# Designing an antibody Fv against a Streptomyces LexA repressor DNA-binding domain-containing protein

Target sequence: MRDLTDRQRRILAAIRSHIAKTGDAPTVREIGAAVGLSSSSSVLYQLRQPEEAGILTRSRYRTWSVRWA

Starting Fv: VH: EVQLVESGAEVKKPGASVKVSCKASGYTFTYGTTHWVRQAPGQRLEWMGWILPKYDLTKYSQKFQDRVTITRDTSASTAYMELSSLRSEDTAIYYCARLEFRSVYTGGRRRVEETWYWGQGTLVTVSS VL: QSALTQPASVSGSPGQSITISCTGTSSDVGYGDFVSWFQQHPGKAPKLMLYDVSNRASGVSSRFSGSKSGNTASLTISGLQAEDEADYYCSSQTRNETRVFGGGTKLTVL

The site spans the target's N-terminus (M1 to L4), helical residues around R16 and E52, the G23–D24 loop, and the stretch from G54 to the C-terminal R67, W68 and A69.

Binder residues are marked VH or VL, and unmarked residues belong to the target. Numbering is sequential along each chain. All structures and binding changes here are computed by a model, not measured.

## Variant 1

Q: VH F29, in CDR-H1, rests against target M1, A53 and I55. What does VH F29L do?

A: It is predicted to be neutral, and the parent sequence stays. Leucine makes no lasting target contact, suggesting that the ring's packing contributes little.

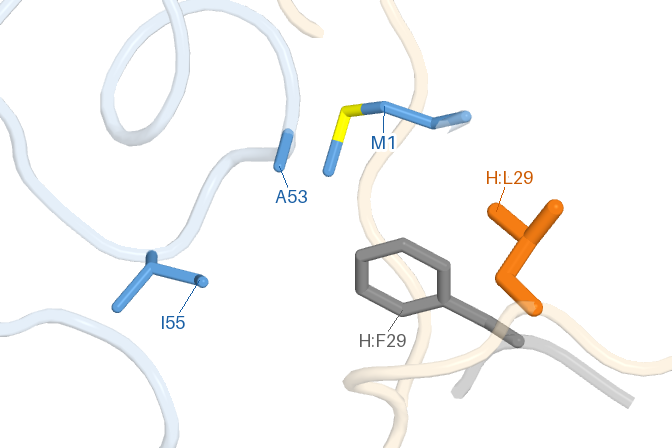
VH F29L beside target M1, A53 and I55, with the old side chain gray, the new one orange and the target blue. Dashes in these pictures mark polar contacts in a single prediction; some don't hold up in repeat predictions, and the text doesn't count them.

## Variant 2

Q: VH Y55, in CDR-H2, lies against target R9. How does VH Y55D fare?

A: The variant is less likely to bind, by the model, and is dropped. Aspartate only grazes R9, and VH Y31 trades its hydrogen bond to the L4 backbone for one to R9. Opposite charge apparently cannot replace tyrosine's reach and surface.

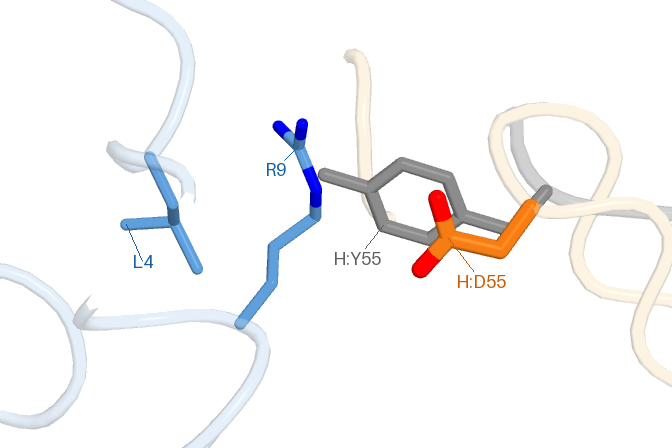
VH Y55D with target L4 and R9.

## Variant 3

Q: VL Y31, in CDR-L1, hydrogen-bonds to target S65. What follows from VL Y31H?

A: The mutation is predicted to be harmless, but is not adopted. Histidine brushes I19 and G23, while VL R95 loses its polar links to G23 and D24. The S65 bond seems dispensable, at least while a ring remains.

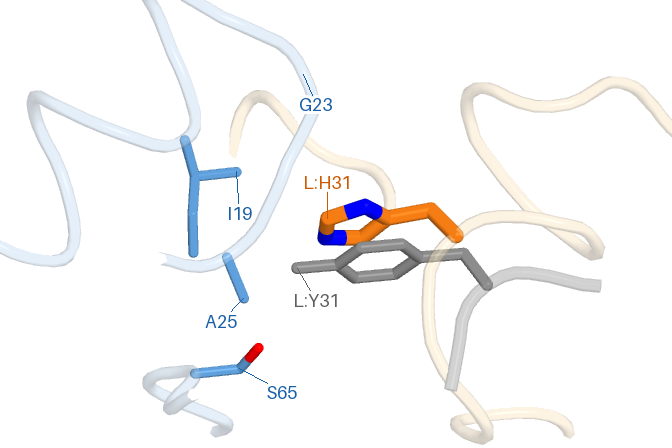
VL Y31H with target I19, G23, A25 and S65.

## Variant 4

Q: VH T30 grazes target D3, and VL G32 has no stable contact. What about VH T30K with VL G32L?

A: Predicted to be beneficial, the pair enters the parent sequence. Lysine forms a salt bridge with D3 and hydrogen-bonds to the M1 backbone. Leucine skims S59 and S65, and neighboring VL D33 gains a salt bridge to R60. Either mutation could explain the gain.

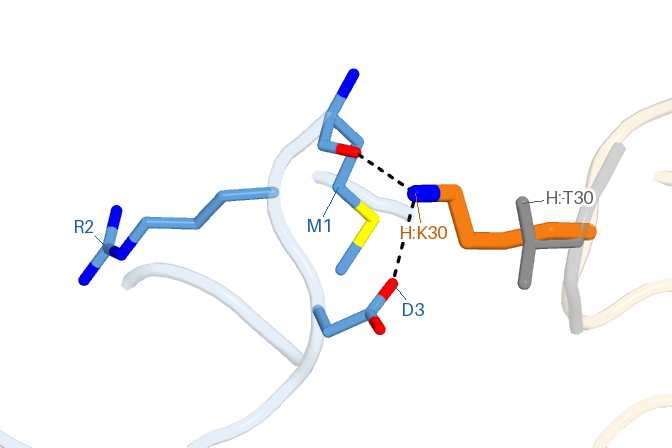
VH T30K with target M1, R2 and D3.

## Variant 5

Q: VH L52, in CDR-H2, sits against target W68. What is the effect of VH L52F?

A: It is predicted to be deleterious and is set aside. Phenylalanine touches both W68 and I55, but VH F29 loses I55 and VH R110 loses its packing and salt bridge with E51. The larger ring may disturb nearby loops in this background.

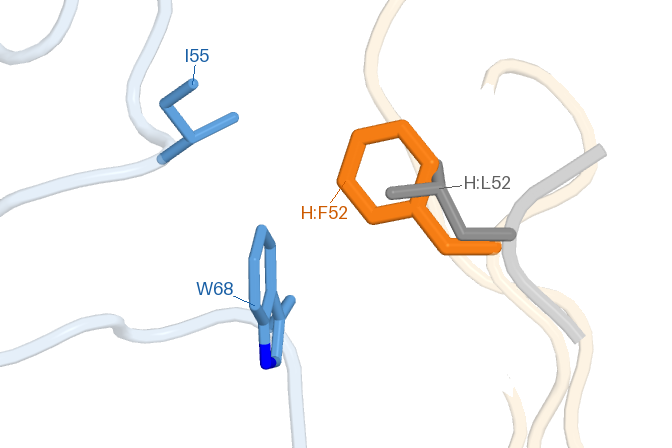
VH L52F with target I55 and W68.

## Variant 6

Q: VH L52 touches W68, VH L57 touches R16 and W68, VH S103 bonds to the E52 backbone, and VH R111 has no regular partner. What if VH takes L52F, L57W, S103T and R111T together?

A: This variant is more likely to bind, by the model, and becomes the parent sequence. Tryptophan extends its position's packing to L12 and A13, while the other mutated positions keep their contacts unchanged. Broader coverage of that helix plausibly outweighs VH L52F's earlier cost, though VH L57W is not tested alone.

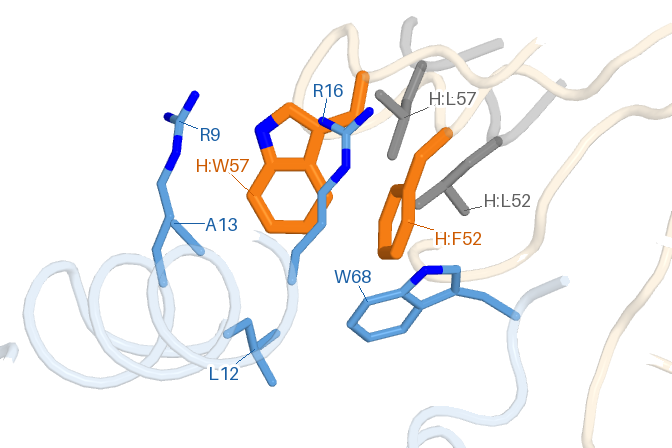
VH L57W and VH L52F with target R9, L12, A13, R16 and W68.

## Variant 7

Q: VH Y31 nestles among M1, L4 and I55 and bonds to the L4 backbone. VH Y55 meets R9, VH Y105 bonds to E52, and VH E114 grazes R67. How do the VH mutations Y31I, Y55V, Y105N and E114I fare?

A: They are predicted to be strongly harmful and are discarded. The model cannot place the Fv reliably. Lost tyrosine surface and hydrogen bonds may be responsible, but no mutation can be singled out.

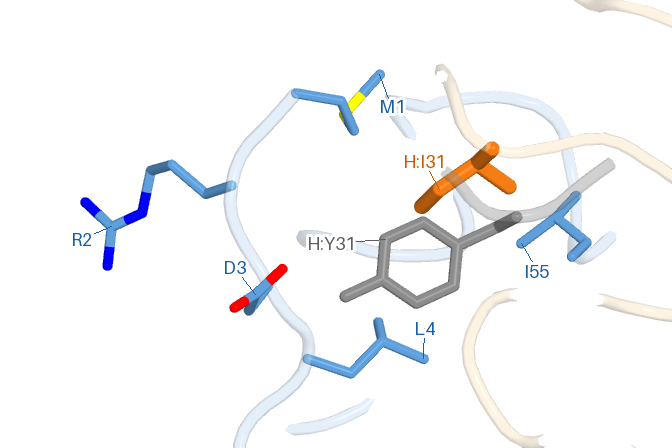
VH Y31I with target M1, R2, D3, L4 and I55.

## Variant 8

Q: VH W57 spans the R16 helix and W68, and VH V112 touches G54. In CDR-L3, VL Q93 meets R67 and A69, while VL E97 contacts R16, I19, V66 and W68. What comes of VH W57L, VH V112P, VL Q93L and VL E97N?

A: By the model, binding is far less likely, so the parent sequence stands. No dependable pose emerges to explain why. Smaller side chains could uncover R16, and proline could distort CDR-H3.

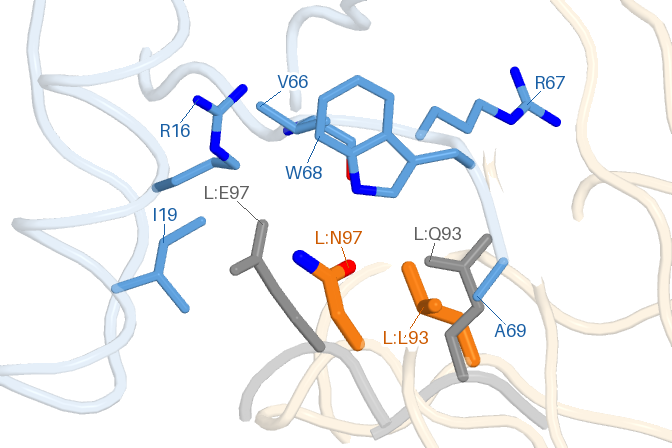
VL E97N and VL Q93L with target R16, I19 and V66 to A69.

## Variant 9

Q: VH Y31 bonds to the L4 backbone, VL R95 pairs with D24, VL E97 bonds to W68, and VL R99 bonds to the A69 backbone. What happens with VH Y31L, VL R95K, VL E97G and VL R99L?

A: The set is predicted to be highly deleterious and is rejected. Its placement is uncertain, but stripping hydrogen-bonding groups that hold both ends of the target is a plausible cause.

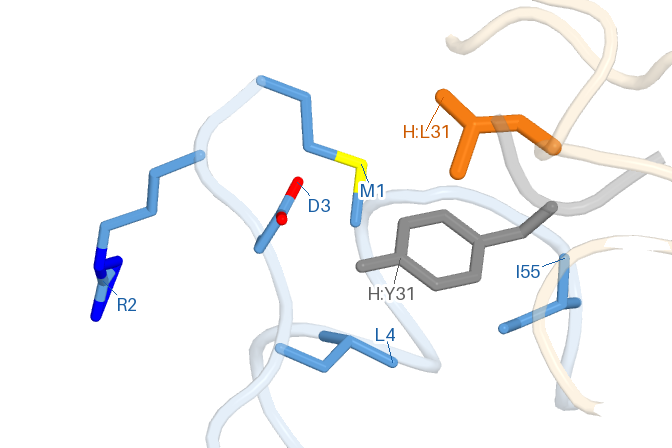
VH Y31L, with the variant laid onto the earlier design's pose, beside target M1 to L4 and I55.

## Variant 10

Q: VH F52 rests on target W68. What does adding a hydroxyl through VH F52Y do?

A: The variant is much less likely to bind, by the model, so phenylalanine stays. Tyrosine still meets W68, but VH F29 leaves M1 and I55, and VH K30 loses its M1 hydrogen bond. The hydroxyl may fit poorly in this nonpolar spot and displace the target's N-terminus.

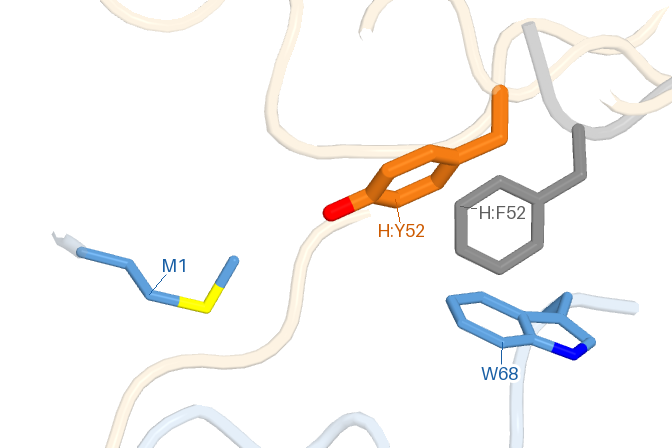
VH F52Y with target M1 and W68.

## Variant 11

Q: VH K30 and VH K54 form salt bridges with D3, while VL E97 and VL R99 bond to W68 and A69 respectively. What about VH K30F, VH K54N, VL E97M and VL R99L?

A: Together they are predicted to be very harmful, and none is kept. The model settles on no clear complex. Each mutation removes a charge, so lost electrostatic pairing is a reasonable guess.

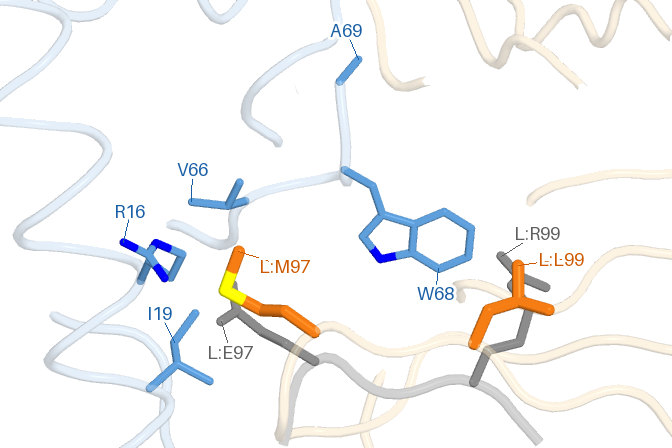
VL E97M and VL R99L with target R16, I19, V66, W68 and A69.

## Variant 12

Q: VH T33 touches W68 and bonds to its backbone, and VH F101, in CDR-H3, lies against G54 and R67. How do VH T33L and VH F101L fare?

A: The pair is predicted to be strongly deleterious and is dropped. Both leucines keep the packing, but the W68 backbone bond disappears, as does VH K30's bond to M1. Replacing a small polar threonine with nonpolar bulk may be the problem, although the mutations are not separated.

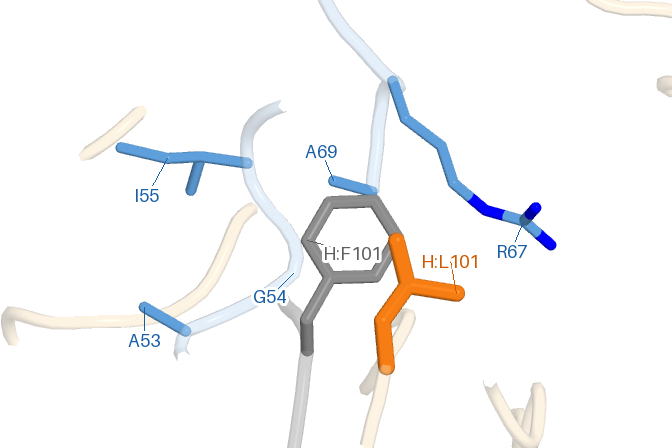
VH F101L with target A53, G54, I55, R67 and A69.

## Variant 13

Q: VH F101 presents its ring to target G54 and R67. What does VH F101Q do?

A: It is predicted to be helpful and joins the parent sequence. Glutamine stays against R67 and hydrogen-bonds to both its side chain and its backbone. An amide probably suits this spot because it satisfies polar groups that phenylalanine and leucine can only cover.

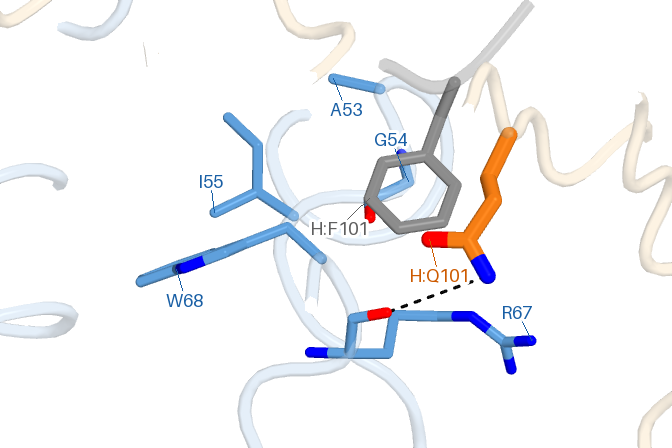
VH F101Q with target A53, G54, I55, R67 and W68.

## Variant 14

Q: VH Y31 contacts M1, L4, A53 and I55, VH Y55 meets R9, VH V112 grazes R67, and VL Q93 bonds to the R67 and A69 backbones. What follows from VH Y31L, VH Y55I, VH V112W and VL Q93F?

A: The model finds this variant far less likely to bind, and it is discarded. The Fv docks differently, with VH W112 against R16, I19, A20 and V66, and VH I55 against M1 and A53. Lost backbone bonds and added bulk may undo the original fit.

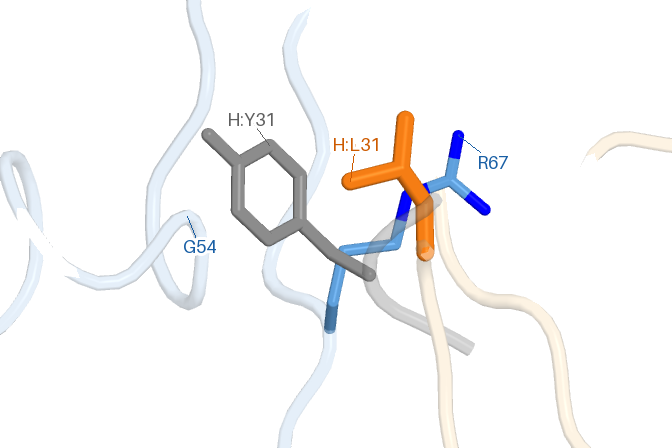
VH Y31L, with the parent laid onto the variant's pose, beside target G54 and R67.

## Variant 15

Q: VH Y31 occupies the patch around L4 and I55, and VH Y55 leans on R9. What if they become VH Y31W and VH Y55R?

A: The change is predicted to be severely harmful and is not retained. No trustworthy pose results. Tryptophan may be too large for the patch, or arginine may repel R9.

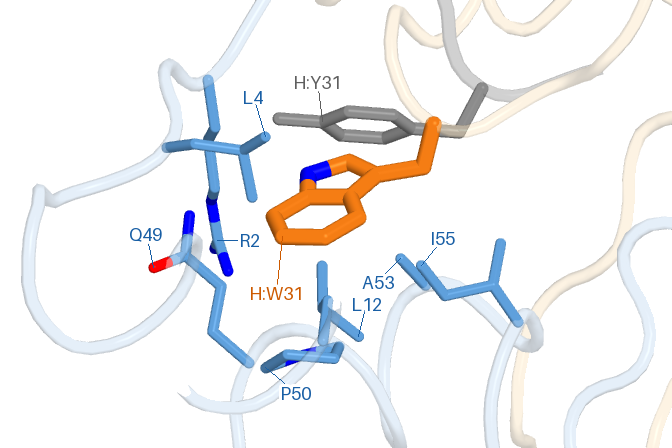
VH Y31W with target R2, L4, L12, Q49, P50, A53 and I55.

## Variant 16

Q: VH K30 holds M1 and pairs with D3. What does the reversion VH K30T do?

A: It is predicted to be neutral, and the parent sequence keeps lysine. Threonine makes no persistent contact, so lysine's interactions appear optional here. This hints that VL G32L matters more in variant 4, though the background differs.

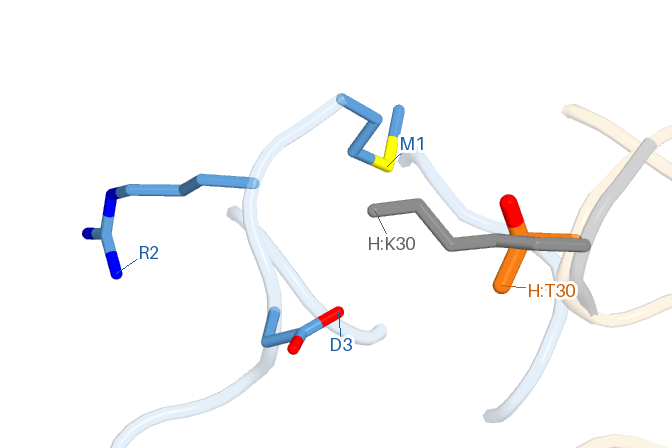
VH K30T with target M1, R2 and D3.

## Variant 17

Q: VL Y31 still hydrogen-bonds to target S65. How does VL Y31D fare?

A: Binding is far less likely, by the model, so tyrosine remains. Aspartate finds no stable partner. Since histidine loses the same bond at no predicted cost, the likelier cause is the missing ring or the new negative charge.

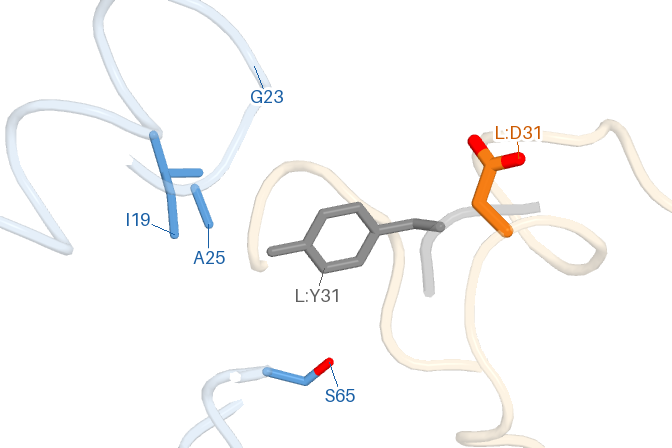
VL Y31D with target I19, G23, A25 and S65.

## The resulting design

Variant 13 is the overall best and is far more likely to bind than the starting Fv, by the model. It carries VL G32L and the VH mutations T30K, L52F, L57W, F101Q, S103T and R111T.

Final sequence: VH: EVQLVESGAEVKKPGASVKVSCKASGYTFKYGTTHWVRQAPGQRLEWMGWIFPKYDWTKYSQKFQDRVTITRDTSASTAYMELSSLRSEDTAIYYCARLEQRTVYTGGRRTVEETWYWGQGTLVTVSS VL: QSALTQPASVSGSPGQSITISCTGTSSDVGYLDFVSWFQQHPGKAPKLMLYDVSNRASGVSSRFSGSKSGNTASLTISGLQAEDEADYYCSSQTRNETRVFGGGTKLTVL

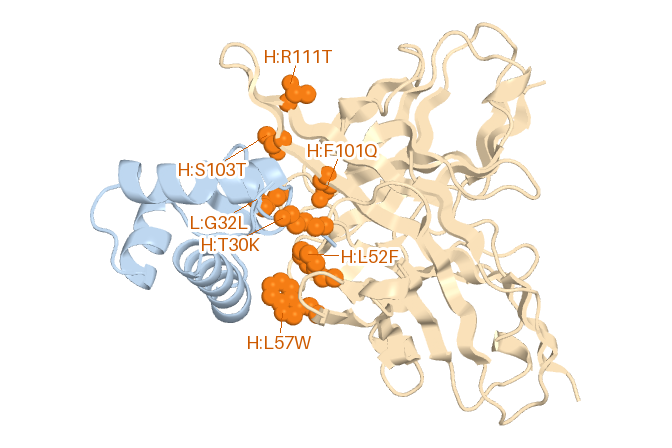
The whole final complex, with the target pale blue, the binder pale orange and side chains that differ from the start as orange spheres.

## What this target wants from a binder

The predictions favor packing around target W68 combined with polar partners for the C-terminal tail. VH W50, VH F52 and VH W57 surround W68, with VH W57 also covering L12 and R16, although VH F52 is favored only as part of a combination. VH T33, VH Q101, VL Q93 and VL R99 hydrogen-bond to the tail's backbone, while VL D52 and VH E114 pair with R67. Glutamine at VH 101 is the only gain shown by a single mutation.

Elsewhere, they favor tyrosine at VH 55 against R9 and a ring, tyrosine or histidine, at VL 31. VH Y31 by L4 and VL E97 by R16 also look worth keeping, though that evidence comes from combined mutations. VH 29 tolerates leucine, and VH 30 takes threonine or lysine.

The predictions argue against aspartate at VH 55 or VL 31, tyrosine at VH 52, and combinations that replace the tail's hydrogen-bonding partners with nonpolar side chains.